# Side-chain swaps in a minibinder against GrdX

The target was the GrdX protein of a Clostridiales bacterium, possibly a single domain of it: MRVLTNNPMVHEQLNSMTAITVDYRAVSLHELMILVRDFVHAGHRLLTHPLSGSVKPNETLYKSIGITDAPEGALCLESLNLIEHSISTVERFCRMDKDIKKEHELDLQLVDFTLIDSALSSLSAARPQLANSQPGPKDCL

The starting design was a 73-residue minibinder: GRFELIAAALQRFLSSREYGLSYLEFASAFGAAFRMAEADPDAPVAEEELENENGRRYRMILRDDRIAIERLN

Predicted starting complex, target first:
């Protein structure tokens, strides 16, 4: 499994795990979503929802997204639809640069870390499905 | 992991609009309660009070693997 993240806390805390490749990029939330789409076009499948928990993009700086470590040979249309919808949501909220004090950056990193760490625990049960799913149709994921 | 029930509660609270809390207000209270719990792992609870922009006050309570939010006013 690969975790594509702009969260330095995830980089620090999860980098030692042998089953997980932490792919840290010091980029904006929007740039991160574009990178995730590039991996999906290359054949990777999403393992977590890119905008989990109904998070408004203008209220956080950090996200961590689980994807398959290797491409799976074909474009996953479900993954493409999820990431395209997520990019559209980020662009619609257009206020990517919230004026967030430095003391709050660690709290935002902790929330994101807590969500992805839980998703990794669920995925390690050997029944892969989208973790951190938003409420929605039960048969979509 | 050890945070699985906490993560599920976080997702529920973040998706609910009944609290009137911003993501940042919630993250600040959670971070403070989490640091208290780490500093004293034998303490039965960690608590943090917060107030939203409308003057509504809450207490976030972190106990073992659970988070609760209760309104104070």
């Amino acid at each position: 499994m690969r975790v594509l993240t702009n969260n330095p806390m995830v980089h620090e805390q999860l980098n030692s795990m042998t089953a997980i490749t932490v792919d840290y990029r010091a980029v904006s939330l929007h740039e991160l979503m574009i990178l995730v789409r590039d991996f999906v076009h290359a054949g990777h499948r999403l393992l977590t929802h890119p905008l989990s928990g109904s998070v408004k993009p203008n209220e956080t700086l950090y996200k961590s997204i689980g994807i398959t470590d290797a491409p799976e040979g074909a474009l996953c249309l479900e993954s493409l639809n999820l990431i395209e919808h997520s990019i559209s949501t980020v662009e619609r909220f257009c206020r990517m640069d919230k004026d967030i004090k430095k003391e709050h950056e660690l709290d935002l990193q902790l929330v994101d870390f807590t969500l992805i760490d839980s998703a990794l625990s669920s995925l390690s049960a050997a029944r892969p499905q989208l973790a951190n799913s938003q409420p929605g149709p039960k048969d979509c994921l | 992991g050890r945070f699985e029930l906490i993560a599920a509660a976080l997702q529920r609270f973040l998706s609910s609009r009944e609290y009137g809390l911003s993501y940042l207000e919630f993250a600040s209270a959670f971070g403070a309660a989490f640091r208290m719990a780490e500093a004293d792992p034998d303490a039965p609870v960690a608590e943090e009070e917060l107030e939203n922009e409308n003057g509504r006050r809450y207490r976030m309570i972190l106990r073992d693997d659970r988070i609760a939010i209760e309104r104070l006013n």

The site combined a helical stretch of GrdX, from His104 to Ser122, with a loop running from Ser52 to Lys63. The binder's first helix laid Phe3, Ala7 and Leu10 against the target's Thr114 and Leu115. Its second helix contributed Tyr23, Leu24, Ala27, Phe30 and Phe34, which together reached the target's loop and the surface around Leu108, Leu110 and Val111. Binder Arg35 formed a salt bridge with target Asp107, while binder Arg17 lay near the like charge of target Lys56.

All structures and binding effects described here were predicted by computer, and none is an experimental result. In each round, a script made one or two swaps in the incumbent, meaning the best design up to that point. Swaps always refer to binder residues.

## 1. Leu14Ile

Leu14, in the first helix, only grazed the target's Gly53 and Val111. Changing it to isoleucine was expected to make little difference, so the starting design stayed. The binder shifted, Ile14 brushed the target's Ser54, Val55 and Val111, and binder Leu10 gained packing on Val111. Moving the branch point of a greasy side chain apparently traded one loose fit for another.

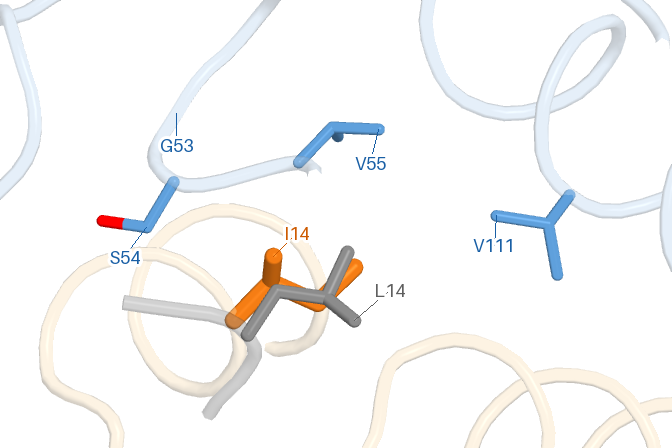
Leu14Ile near Gly53, Ser54, Val55 and Val111, with the old side chain in gray, the new one in orange and target residues in blue. Dashes in these pictures mark polar contacts in a single prediction; a bond that most other predictions lack is treated as absent in the text.

## 2. Glu4Leu/Leu24Asn

Glu4, in the first helix, lightly touched the target's Ser118 and Ser122, while Leu24, in the second, packed against His104 and Leu108. The pair was expected to hurt badly and was discarded. No reliable binding arrangement emerged. A polar amide in place of a leucine that covered hydrophobic surface is a plausible cause, although neither swap was tried alone.

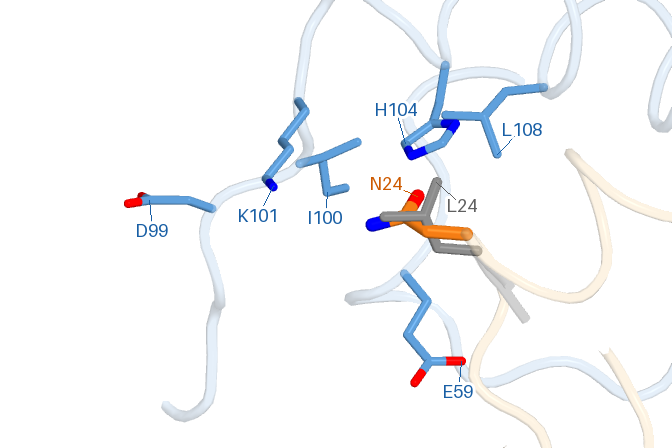
Leu24Asn among target residues including Glu59, His104 and Leu108.

## 3. Leu14His/Ala27His

This round put histidines at Leu14, with its slight contacts to the target's Gly53 and Val111, and at Ala27, which sat against target Asp107 in the middle of the second helix. The incumbent stood, because these swaps were expected to hurt severely. The variant could not be placed with confidence. A ring may not fit where alanine's methyl group already met the target, but His14 could share the blame.

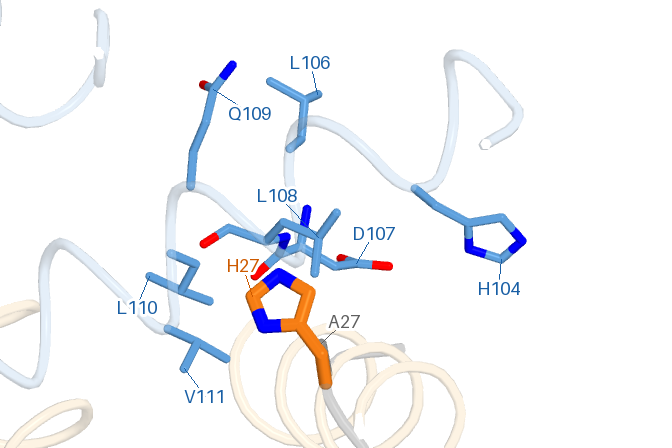
Ala27His laid onto the earlier design's pose, with target residues including Asp107, Leu108 and Val111.

## 4. Gly31Pro

Gly31 lay within the second helix, just within reach of the target's Asp107 and Leu110. Proline there was expected to hurt greatly and was rejected. The prediction gave no dependable complex. Proline lacks the amide hydrogen needed for helical hydrogen bonding, so it probably distorted a helix that carried much of the interface.

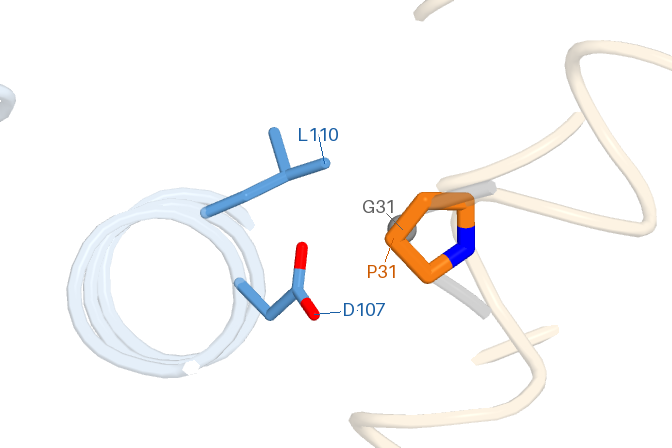
Gly31Pro beside the target's Asp107 and Leu110.

## 5. Gly1His

At the binder's N-terminus, Gly1 made a backbone hydrogen bond to target Ser121. With histidine in its place, predicted binding was about the same, and the swap was not kept. His1 held no lasting contact, but binder Glu4 gained a backbone hydrogen bond to target Ser118, and binder Gln11 packed on target Gly53. The terminal bond thus seemed replaceable.

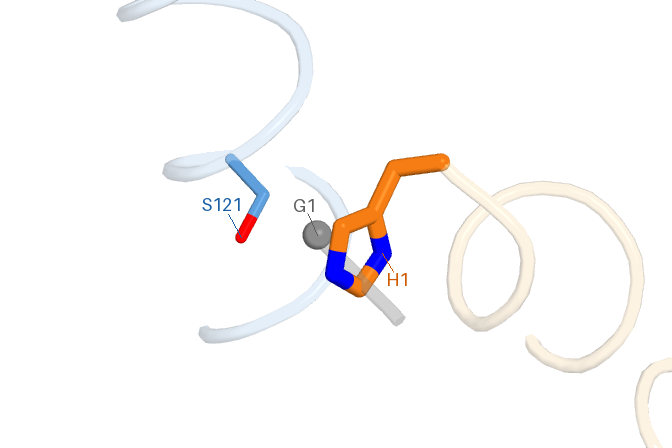
Gly1His near the target's Ser121, with the old binder laid onto the new pose.

## 6. Gly1Asn/Glu4Gln

Two amides replaced Gly1, the hydrogen-bond partner of target Ser121, and Glu4, which skimmed target Ser118 and Ser122. The combination was expected neither to help nor to hurt, leaving the incumbent in place. Asn1 had no steady partner, Gln4 packed on Ser121, and binder Leu10 reached target Val111. Small gains and losses at this edge of the site may have cancelled.

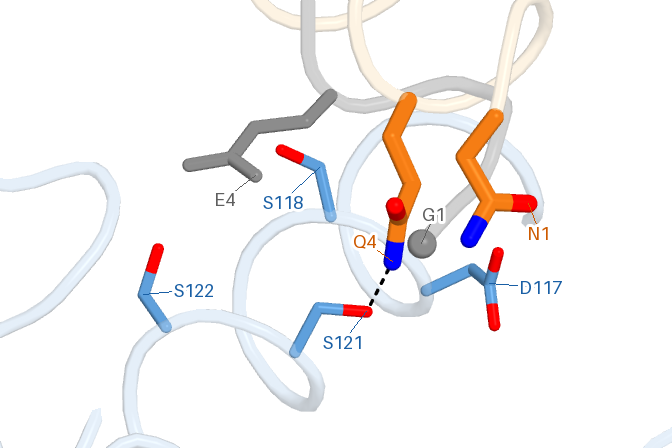
Gly1Asn/Glu4Gln near the target's Asp117, Ser118, Ser121 and Ser122.

## 7. Glu4Ser

Glu4, still only brushing the target's Ser118 and Ser122, was shortened to serine. No appreciable effect was expected, and glutamate was retained. Ser4 grazed target Ser121, while binder Ala7, Leu10 and Leu14 gained packing on Ser118, Val111 and Leu115, respectively. The glutamate's charge evidently mattered little, and a longer list of contacts did not by itself mean a better design.

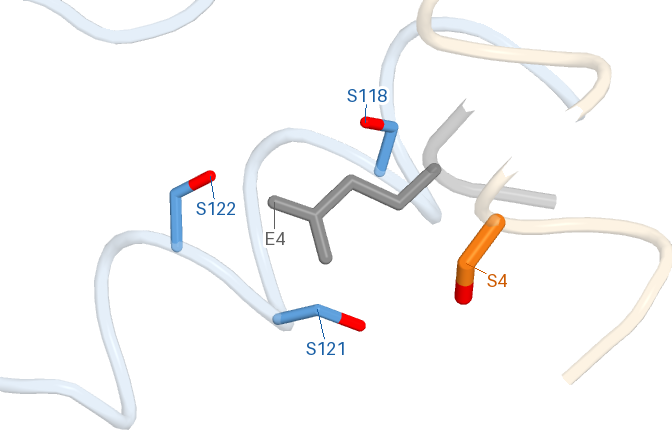
Glu4Ser with the target's Ser118, Ser121 and Ser122.

## 8. Ile6Leu

Ile6, in the first helix, made glancing contact with target Thr114. Its isomer leucine left the predicted binding essentially level and was not adopted. Leu6 made no persistent contact with GrdX, which suggests that the original touch had been worth little.

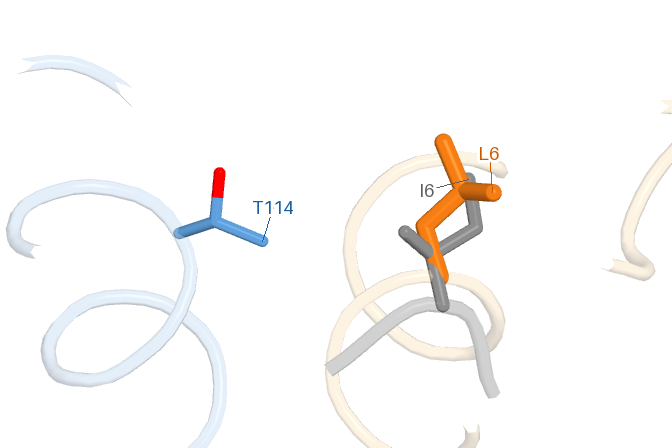
Ile6Leu near the target's Thr114.

## 9. Glu4Asp/Arg35Leu

One swap shortened Glu4, near the target's Ser118 and Ser122, and the other replaced Arg35, the second helix's salt-bridge partner for target Asp107. Together they were expected to hurt a great deal, so both were dropped. No trustworthy pose was found. Since position 4 had tolerated glutamine and serine, suspicion falls on leucine's inability to pair with a carboxylate, though that swap was not isolated.

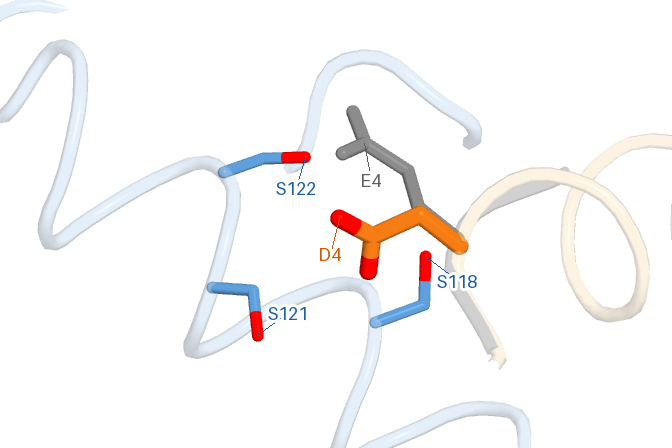
Glu4Asp near the target's Ser118, Ser121 and Ser122.

## 10. Ser28Gly/Phe34Leu

Both positions lay in the second helix, where Ser28 lightly met the target's His104 and Asp107 and Phe34 rested on Leu110. This pair was expected to hurt, and the incumbent remained. The binder's placement became uncertain. Glycine tends to destabilize helices and leucine offers less surface than phenylalanine, so either swap could have contributed.

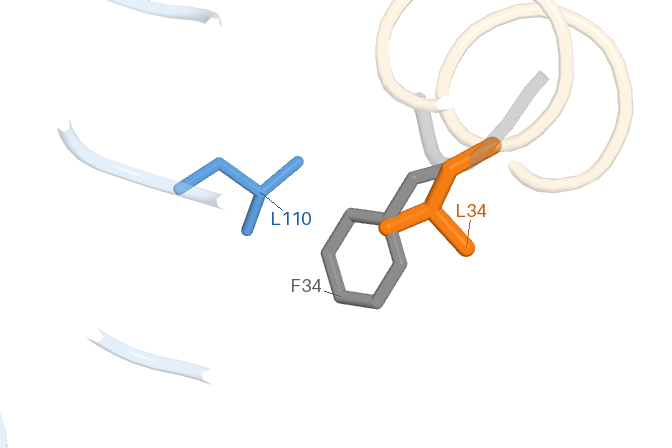
Phe34Leu beside the target's Leu110.

## 11. Ser28His

Here histidine alone replaced Ser28, at the fringe of the target's His104 and Asp107. The expected effect was neutral, and serine stayed. His28 did pack against His104, showing that there was room for a larger residue, but that added contact apparently offered too little to matter.

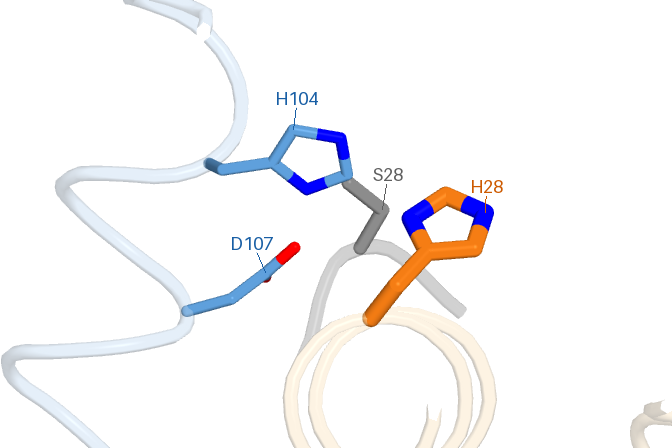
Ser28His with the target's His104 and Asp107.

## 12. Ser28Arg

The same serine, with its faint contacts to target His104 and Asp107, became arginine. This swap was expected to help, and the variant became the incumbent. Arg28 both packed on His104 and hydrogen-bonded to it. The binder shifted, its Gln11 packed on target Ser52 and bonded to that residue's backbone, and its Arg17 no longer sat close to target Lys56. Arginine's long reach and hydrogen-bonding tip probably supplied what histidine had not, although relief of the charge repulsion may also have counted.

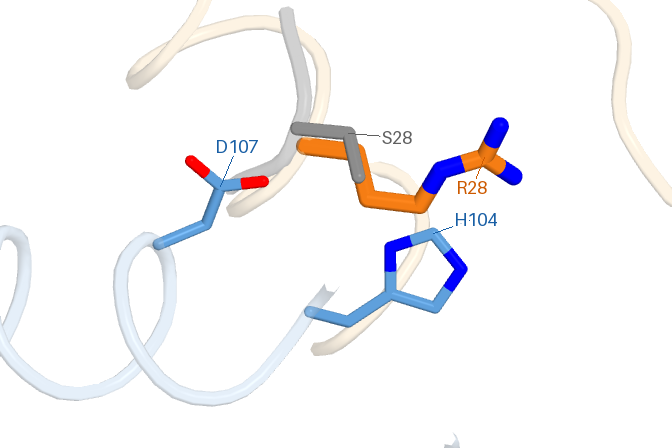
Ser28Arg with the target's His104 and Asp107.

## 13. Ala33Leu

Ala33, in the second helix, had no regular contact with GrdX. Leucine was expected to leave binding much as it was, so the Arg28 design carried on unchanged. Leu33 also found no partner, while the pose moved and binder Gln11 lost its contacts with target Ser52. Extra hydrophobic bulk seemed to offer nothing where it did not meet the target.

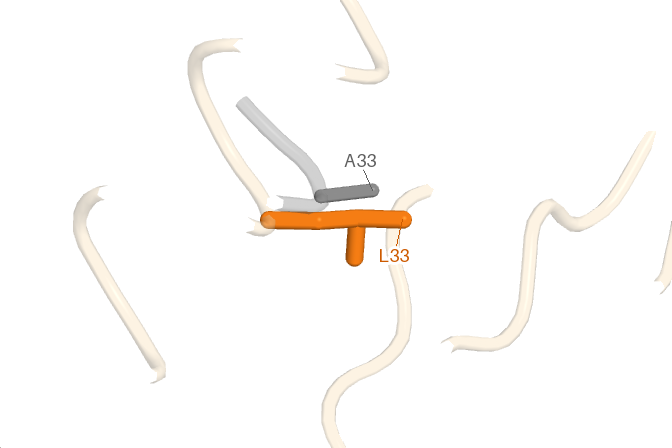
Ala33Leu, with no target residue close enough to be drawn.

## 14. Ala27Tyr

In the incumbent, Ala27 nestled against the target's Asp107 and Leu108. Tyrosine at this position was expected to hurt severely and was turned down. No convincing complex was predicted. As with the earlier variant containing His27, the likely problem was crowding: a large ring would push apart surfaces that alanine allowed to meet.

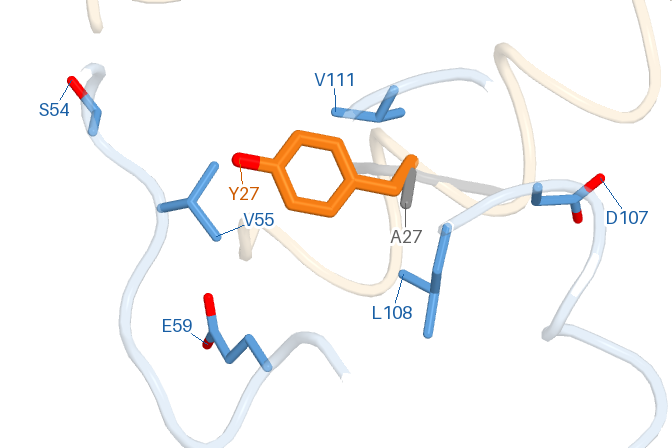
Ala27Tyr among target residues including Val55, Asp107, Leu108 and Val111.

## 15. Phe30Met/Phe34Ile

Phe30 covered the target's Leu110, Val111 and Thr114, and Phe34, one helical turn along, lay on Leu110. Replacing both rings was expected to hurt, and the phenylalanines were kept. Ile34 still packed on Leu110, but Met30 had no stable contact. In the shifted pose, binder Phe3, Ile6 and Tyr23 gained packing on target Phe113, Thr114 and Val55, respectively, while binder Gln11 let go of Ser52. The lost packing at position 30 looks the likelier cause, though the pair cannot prove it.

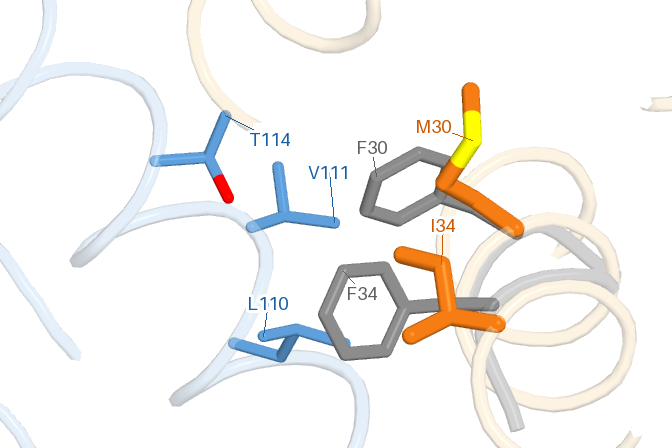
Phe30Met/Phe34Ile facing the target's Leu110, Val111 and Thr114.

## 16. Ala8Glu/Leu14Met

In the first helix, Ala8 had no steady target contact, and Leu14 by now formed a backbone-to-backbone hydrogen bond with target Val55. The two swaps were expected to help greatly, and both entered the new incumbent.

Glu8 stayed clear of GrdX, and Met14 only brushed target Ser54. As the pose shifted, binder Gly1 bonded to target Ser121 through its backbone and binder Ile6 packed on Thr114 and Leu115. Meanwhile, binder Leu10 left Thr114 and Gln11 left Ser52. These contacts do not explain so large a gain. Flexible methionine may have let the helix settle differently, or glutamate may have stabilized it by pairing with binder Arg12, but neither swap can be credited alone.

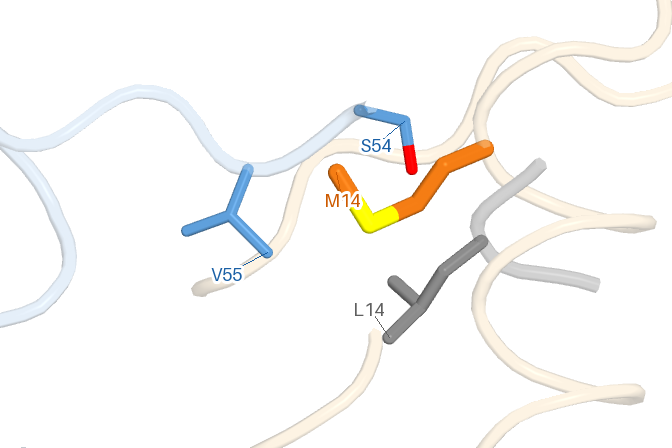
Leu14Met near the target's Ser54 and Val55, with the old binder laid onto the new pose.

## 17. Phe26Val

Phe26, in the second helix, made only marginal contact with target Val111. The smaller valine was expected to help and was carried forward. Val26 itself had no consistent target contact. Instead the binder repositioned, with Ala7 packing on target Thr114 and Leu115, while Ile6 lost both and Leu10 lost Leu115. The benefit was probably indirect, perhaps because removing a bulky ring changed how the two helices sat together.

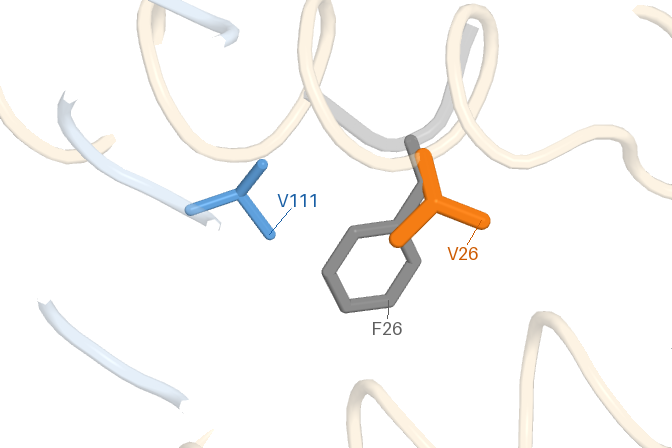
Phe26Val near the target's Val111.

## 18. Asp65Gly

Asp65 sat in a binder loop, with no sustained contact with GrdX. Glycine there was expected to hurt, so the Val26 design remained the incumbent. Gly65 made no steady contact either, leaving the interface unable to account for the result. The swap may have loosened the loop and, with it, the binder's fold.

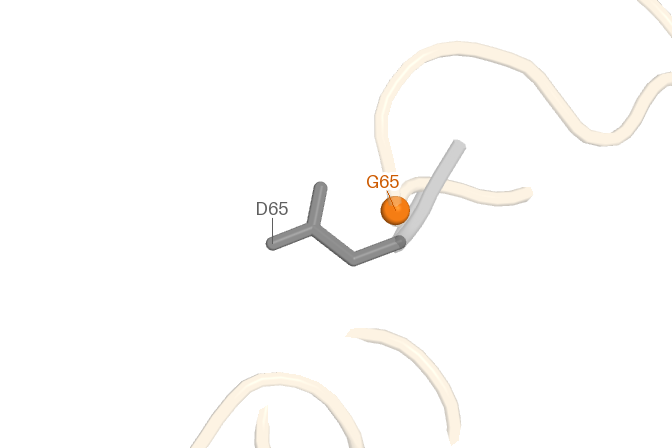
Asp65Gly, with no target residue near enough to be drawn.

## 19. Phe30Leu

Phe30 of the second helix was packed against the target's Leu110 and Thr114. Leucine was expected to hurt substantially and was not kept. Leu30 failed to hold either contact. The pose shifted, with binder Ile6 gaining target Thr114 and Leu10 gaining Val111 and Leu115, while binder Ala7 lost Leu115. Together with the earlier methionine variant, this suggests that hydrophobicity alone was insufficient and that the site needed the breadth of the phenyl ring.

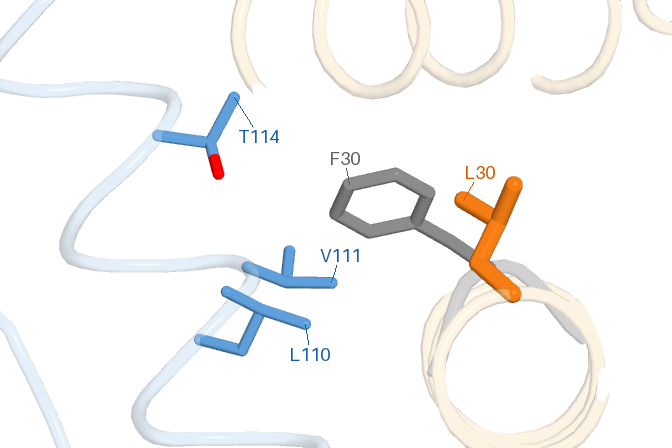
Phe30Leu facing the target's Leu110, Val111 and Thr114.

## What GrdX wants from a binder

The best design overall came from round 17 and carried Ala8Glu/Leu14Met/Phe26Val/Ser28Arg: GRFELIAEALQRFMSSREYGLSYLEVARAFGAAFRMAEADPDAPVAEEELENENGRRYRMILRDDRIAIERLN

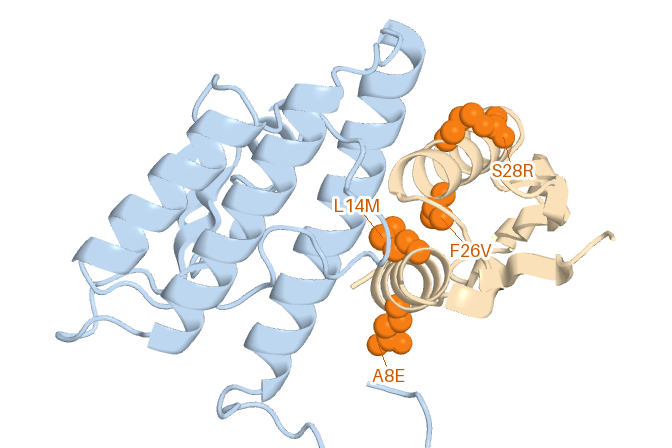
The whole final complex, with the target in pale blue, the binder in pale orange and the side chains that differ from the start as orange spheres.

This design was predicted to bind far better than the starting one, and its interface was modelled with confidence. On the second helix, the predictions favored large hydrophobic side chains around a small one. Binder Phe30, the best-supported ring, covered target Leu110 and Thr114, and Phe34 added to the packing on Leu110. Binder Tyr23 lay on target Thr60, Leu108 and Val111, Leu24 lay on Glu59 and Leu108, and little Ala27 fitted against Asp107 and Val111. Long, positive side chains suited the polar border, where binder Arg35 paired with target Asp107 and Arg28 packed on His104, though Arg28's hydrogen bond was no longer seen.

On the first helix, binder Phe3 packed on target Phe113 and Thr114, Glu4 on Ser121, and Ala7 on Thr114 and Leu115. The target's loop was held largely by polar contacts. In the final model, binder Gln11 bonded to the backbone of Ser52, and Met14 packed on Ser54 and made a backbone-to-backbone bond with Val55. Target Lys56 met both the backbone of binder Gly20 and the negative charge of binder Glu53. The predictions also favored Glu8 together with Met14, and valine over phenylalanine at position 26, while positions 1, 4, 6 and 33 tolerated some variation.

The predictions argued against bulk at binder position 27, leucine in place of Phe30, proline within the second helix and glycine at position 65. Less certainly, since the swaps came in pairs, they also argued against making Leu24 polar or giving up the charge of Arg35.